# Substitutions in a minibinder against an actinomycete VOC domain-containing protein

A methionine on a surface loop marked the binding site of the target, a VOC domain-containing protein from Actinomycetes. Beside it lay hydrophobic strand residues and a polar rim, which a 70-residue minibinder met with its second and third helices. All structures and binding effects described here were computed, and none was measured at the bench.

Target sequence: MDVTRVLMVAPVRDIDIAVAWYERLLGRPADRRPMASLADWHLTASGWLQVFEDPAHAGSTLLNLEVPSLDEALSEVAERGLTAGPVQTGGVRTRFAALEDPDGNRVTLLENPVA

Starting binder: MSPAARRALRLADRAMRERGLTPDQILAQILYAAAESEGDPIFEFEVPGEVVPLTADEMEAVIRAVRERQ

Here is the predicted structure of the unmutated complex.
């Protein structure tokens, strides 16, 4: 199976509340609002986040975002008013911390192991 | 509802009735169409060549109608 792109969906109850939250998480506005119920961020060339108003599935997604520096990312989201859970260590020296969006979608920030 | 949005919804309803697609599967295809579009999304469910170009407002109307079927 060859996968060419990952379109991660965060289902939410209120698109405007959710968009504001993800703007604080990512530190920038959505790249597009293709329609009133959908906003997207092009996180990498092949990895997109789609925040979609879908009350039936709101809060059902777990997202993992790798960042180059967890401490810097946590400082930035705290400055923008978000609260993360505690930093934890998993596997071989992987550091991570989780946030929840307003609907309970879990966002886990993971530190990229730099060579 | 515009003629294009009505046509798209009829294709979605037919897909649900005749091919057993769920409302969630229809919404997943709409999200994919939105990702592939640089402007107005293109909606297609049935025979190759039956393409329904929709404006953002028309696609939103289709989304709302499909949600009622969830």
């Amino acid at each position: 199976m060859d996968v060419t792109r990952v379109l991660m969906v965060a289902p939410v109850r209120d698109i405007d509340i959710a968009v504001a939250w993800y703007e604080r998480l990512l530190g920038r506005p959505a790249d597009r609002r293709p329609m009133a119920s959908l906003a997207d961020w092009h996180l990498t060339a092949s990895g997109w986040l789609q925040v979609f108003e879908d009350p039936a599935h709101a809060g059902s997604t777990l997202l993992n975002l790798e960042v180059p520096s967890l401490d810097e990312a946590l400082s930035e989201v705290a400055e923008r008013g978000l609260t993360a859970g505690p930093v934890q260590t998993g596997g071989v020296r992987t550091r991570f911390a989780a946030l929840e969006d307003p609907d309970g979608n879990r966002v886990t920030l993971l530190e990229n192991p730099v060579a | 509802m515009s003629p294009a949005a009505r046509r798209a919804l009829r294709l979605a309803d037919r897909a649900m009735r005749e091919r057993g697609l769920t409302p969630d599967q229809i919404l997943a295809q709409i999200l994919y169409a939105a990702a592939e579009s640089e402007g107005d999304p293109i909606f297609e469910f049935e025979v190759p060549g039956e393409v329904v170009p929709l404006t953002a407002d028309e696609m939103e109307a289709v989304i709302r109608a499909v949600r009622e079927r969830q």

Each step was made on the current lead, initially the starting binder. Substitutions came in pairs, so neither could be judged alone. Residues belong to the binder unless identified as the target's.

## Step 1. E36D + R67Y

E36D + R67Y merited a look because it impaired predicted binding. E36, on helix 2, had formed a salt bridge with target R5, while R67, on helix 3, had hydrogen-bonded to target S37 and the target E53 backbone. The variant could not be placed reliably. Aspartate may have been too short, and tyrosine may have failed to reproduce arginine's bonds.

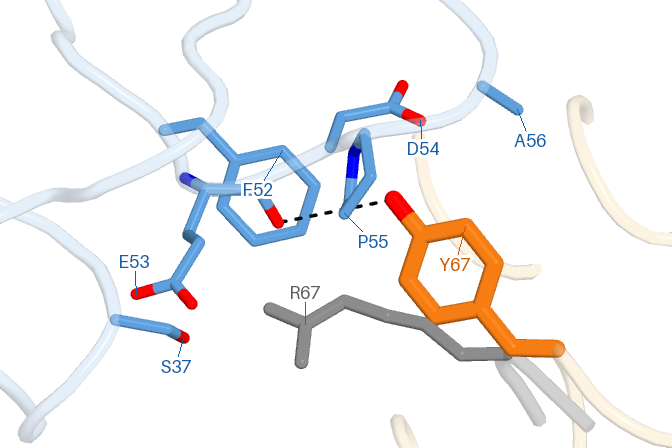
R67Y near target S37, F52, E53 and D54, with the old side chain gray, the new one orange and target residues blue. The close-ups each come from a single predicted structure, whose polar contacts are dashed; the discussion ignores those that don't recur across predictions.

## Step 2. E38K + M59K

The binder bearing E38K + M59K fell far below the current lead in predicted binding. Loop residue E38 had only grazed target R32, and M59, on helix 3, had rested against target M35. No dependable pose emerged. Plausibly, one lysine was repelled by the arginine and the other brought charge into a nonpolar contact.

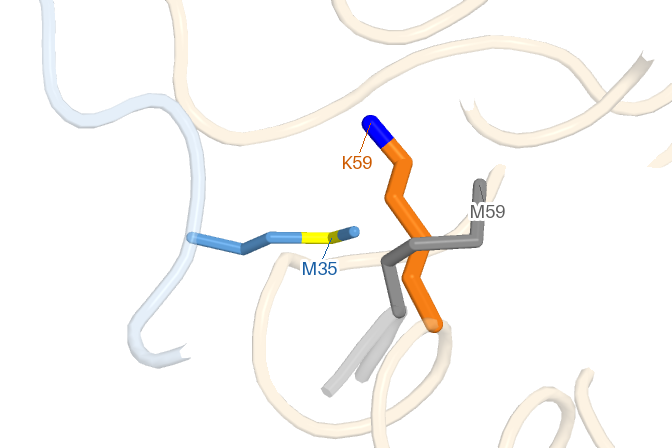
M59K beside target M35.

## Step 3. D24N + I63E

When D24N + I63E was introduced, the computed verdict was impairment. D24 had hydrogen-bonded to target H57 while lying near the like charge of target D54, and I63 had packed against target M35 and F52. The new arrangement was uncertain, but placing a carboxylate against those hydrophobic residues may have outweighed any relief from neutralizing D24.

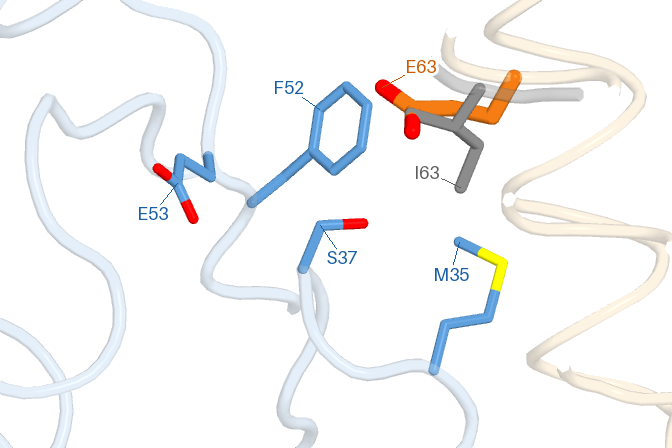
I63E with target M35, S37, F52 and E53.

## Step 4. A35W + E60T

The bottom line on A35W + E60T was much poorer predicted binding. A35 had nestled against target L7 and W48. E60 had lain along target A36 and S37, hydrogen-bonding to both the backbone and side chain of that serine. Although no trustworthy complex was obtained, tryptophan was probably too large and threonine too short.

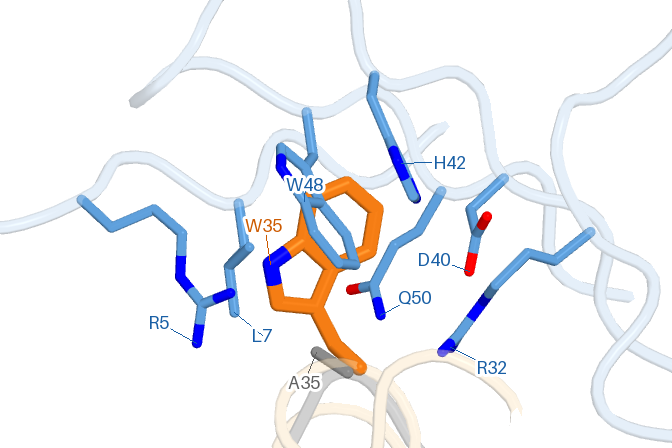
A35W, laid onto the earlier design's pose, near target R5, L7, W48 and Q50.

## Step 5. Q29R + F43M

Q29R + F43M deserved attention because it greatly improved predicted binding. Position 29 made no persistent target contact before or after. On strand 1, F43 had also made none, but M43 packed against target M35, perhaps because a flexible chain could settle where a rigid ring could not. Binder S37 also gained a hydrogen bond to target R32. Both substitutions were carried forward.

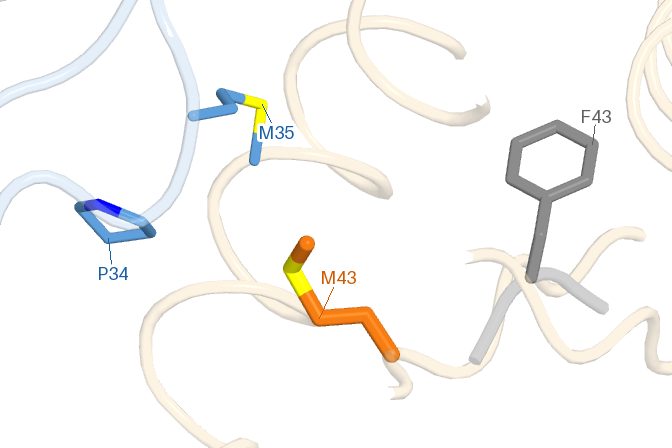
F43M beside target P34 and M35, with the old binder laid onto the new pose.

## Step 6. Y32V + R67Y

The binder carrying Y32V + R67Y was predicted to underperform the current lead by a wide margin, and its placement was unresolved. Y32 had merely brushed target L7, whereas R67 had a salt bridge with target E53 in addition to its hydrogen bonds. This second setback involving R67Y suggested that the arginine mattered, though neither step isolated it.

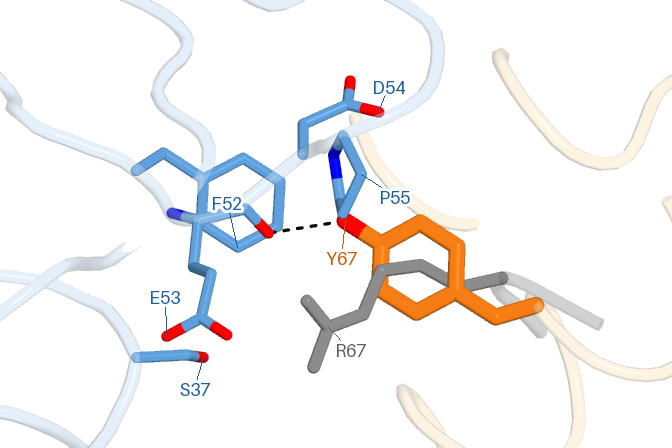
R67Y with target S37, F52, E53, D54 and P55.

## Step 7. L31F + M59F

With L31F + M59F in place, the modelled verdict was severe impairment. L31, on helix 2, had packed against target V9, L38 and F52, with a backbone hydrogen bond to target Q50, and M59 had contacted target M35. The variant found no convincing pose. Since both positions stayed hydrophobic, the bulk or shape of the rings was the likelier problem.

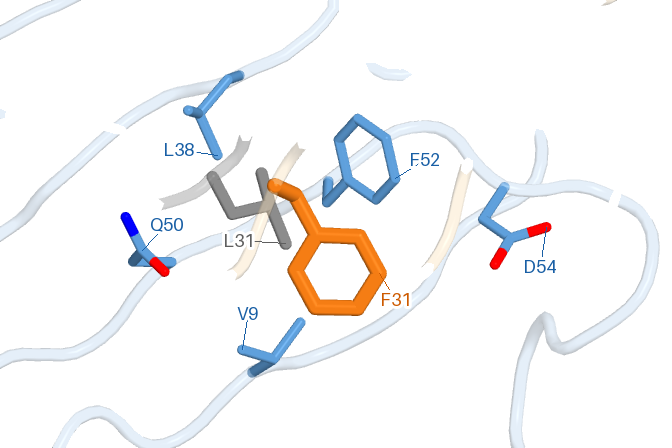
L31F among target V9, L38, Q50 and F52.

## Step 8. L31K + Y32H

The net result of L31K + Y32H was improved predicted binding. K31 lost contact with target L38 but kept the packing against target V9 and F52 and the backbone bond to target Q50. Its methylene chain apparently stood in for leucine. H32 had no lasting target contact. Elsewhere, I63 reached target S37 and R67 reached target P55, while binder S37 lost a hydrogen bond to target R32. These changes did not clearly explain the gain. The variant became the current lead.

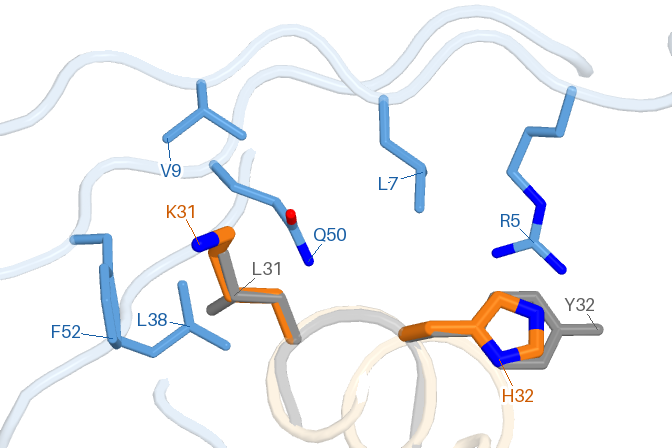
L31K + Y32H with target R5, L7, V9, L38, Q50 and F52.

## Step 9. K31E + A35L

K31E + A35L was notable because it sharply impaired predicted binding. K31 had lain across target V9 and F52, and A35 had touched target L7 and W48 while its backbone bonded to target R5. The new contacts could not be assigned. Glutamate reversed the charge and offered less nonpolar length, and leucine may have crowded the alanine's niche.

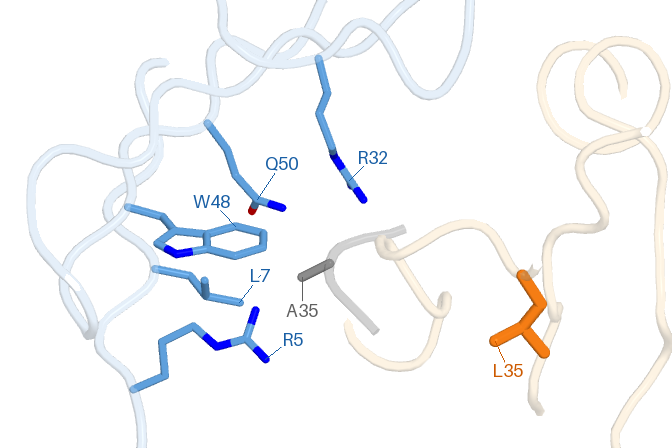
A35L, laid onto the earlier design's pose, near target R5, L7, W48 and Q50.

## Step 10. E36F + E60P

The binder bearing E36F + E60P trailed far behind the current lead in the predictions, with no credible bound geometry. Phenylalanine could not keep the salt bridge to target R5, nor proline the glutamate's hydrogen bonds to target S37. Proline may also have distorted helix 3.

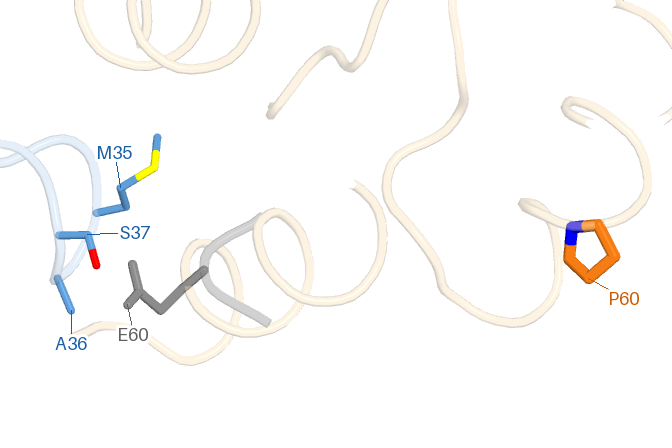
E60P, laid onto the earlier design's pose, beside target M35, A36 and S37.

## Step 11. G39D + M59V

Once G39D + M59V was introduced, the computed verdict was a large loss of binding. G39 had made only glancing contact with target R32, and M59 had leaned on target M35. The resulting pose was uncertain. The loop may have needed glycine's flexibility, or the short, branched valine may have failed to reach the target methionine.

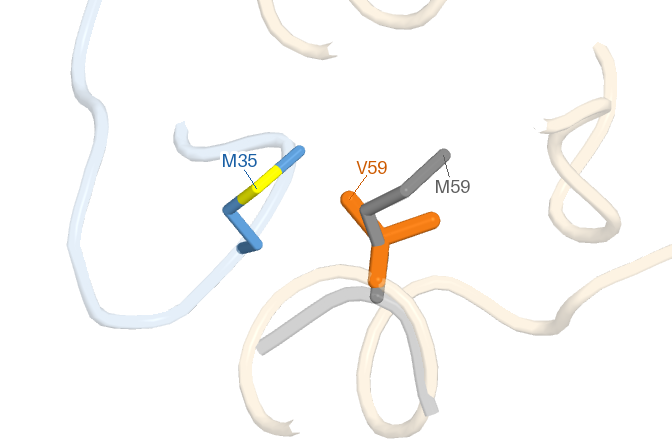
M59V, laid onto the earlier design's pose, beside target M35.

## Step 12. A35V + E60L

The upshot of A35V + E60L was much weaker predicted binding, without a well-defined complex. Leucine could not replace the hydrogen bonds from E60 to target S37, and even valine may have been too bulky beside target L7 and W48. Both readings agreed with earlier substitutions at these positions.

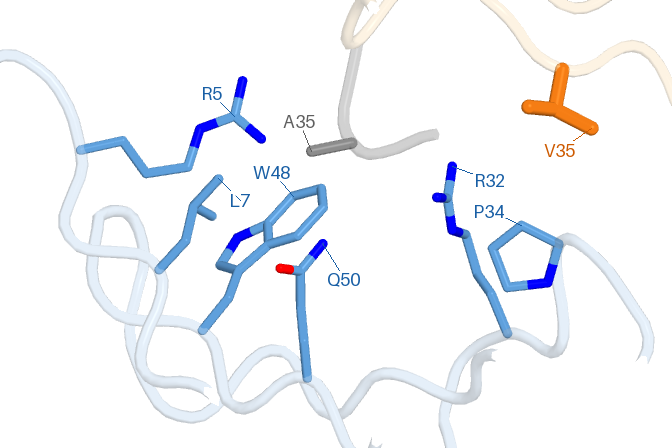
A35V, laid onto the earlier design's pose, near target L7, P34, W48 and Q50.

## Step 13. K31Y + E60W

K31Y + E60W warranted a look because it strongly impaired modelled binding. Aromatic rings replaced both the flexible chain over target V9 and F52 and the carboxylate bonded to target S37. The binder could not be positioned with confidence, but crowding and lost hydrogen bonds were reasonable explanations.

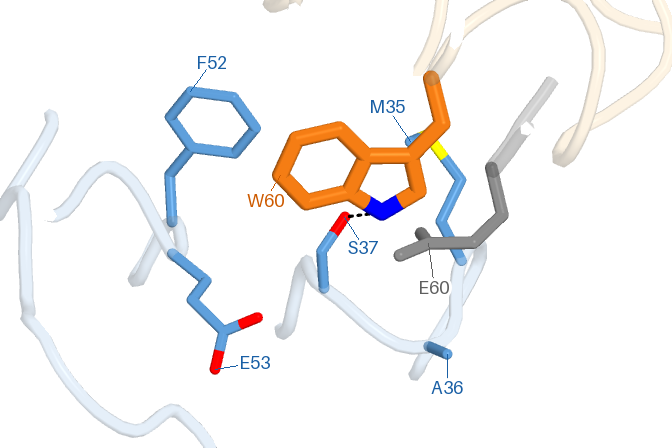
E60W with target M35, A36, S37, F52 and E53.

## Step 14. K31R + I63V

The binder with K31R + I63V outperformed the current lead in predicted binding. R31 retained the lysine's contacts and added packing against target Q50. The smaller V63 kept target F52 but gave up target M35 and S37, and A35 lost contact with target L7. Arginine's broader contact may have more than offset these losses. Both substitutions were retained.

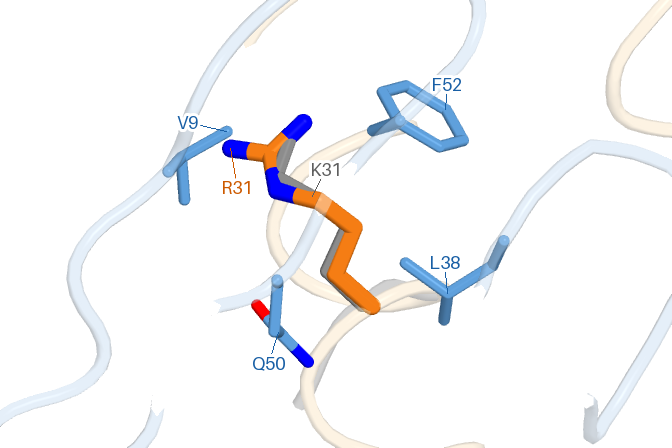
K31R among target V9, L38, Q50 and F52.

## Step 15. A28S + E68A

When A28S + E68A was introduced, the predicted verdict was essentially no change. Neither position 28, on helix 2, nor position 68, on helix 3, engaged the target consistently in either form. The current lead was kept.

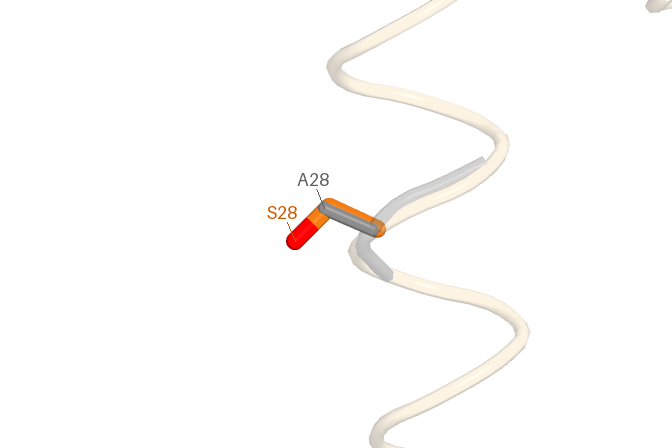
A28S, with no target residue close enough to be drawn.

## Step 16. R19E + T22S

The bottom line on R19E + T22S was that computed binding stayed about the same. These positions, on helix 1 and the following loop, lacked stable target contacts before and after. A35 regained its contact with target L7 without evident benefit, and the pair was not adopted.

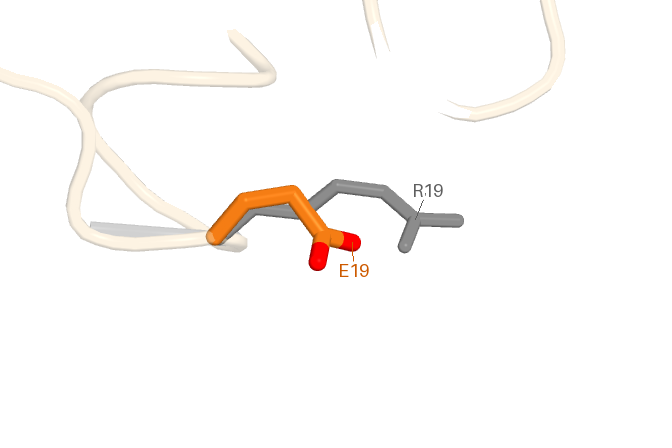
R19E, with no target residue near enough to be shown.

## The final design and the target's preferences

The best design came from step 14 and was predicted to bind far better than the start, with a confidently modelled interface. It carried Q29R + L31R + Y32H + F43M + I63V.

Final binder: MSPAARRALRLADRAMRERGLTPDQILARIRHAAAESEGDPIMEFEVPGEVVPLTADEMEAVVRAVRERQ

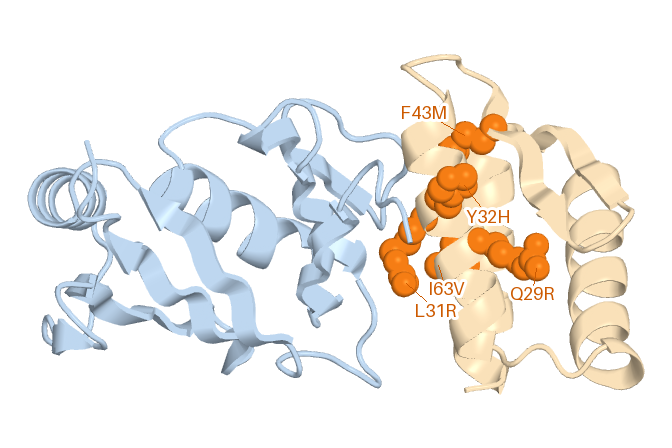
The final complex, with the target pale blue, the binder pale orange and side chains that differ from the start as orange spheres.

The predictions favored nonpolar packing around two target residues. Target M35 was surrounded by binder I30, M43, A56 and M59, and target F52 was covered by binder L27, R31 and V63. Position 31 did best with a long, flexible, positively charged side chain, and position 35 with a small alanine against target W48.

Around this core, the models favored matched polar partners: glutamate at 36 for target R5, glutamate at 60 for target S37, and arginine at 67 for target E53. Binder D24, S37 and Q70 added hydrogen bonds to target H57, R32 and D54, respectively.

With the caveat that all evidence came from paired substitutions, the predictions argued against aromatic or acidic residues at 31, larger residues at 35 and a negative charge at 63. They also favored leaving E36, M59, E60 and R67 in place.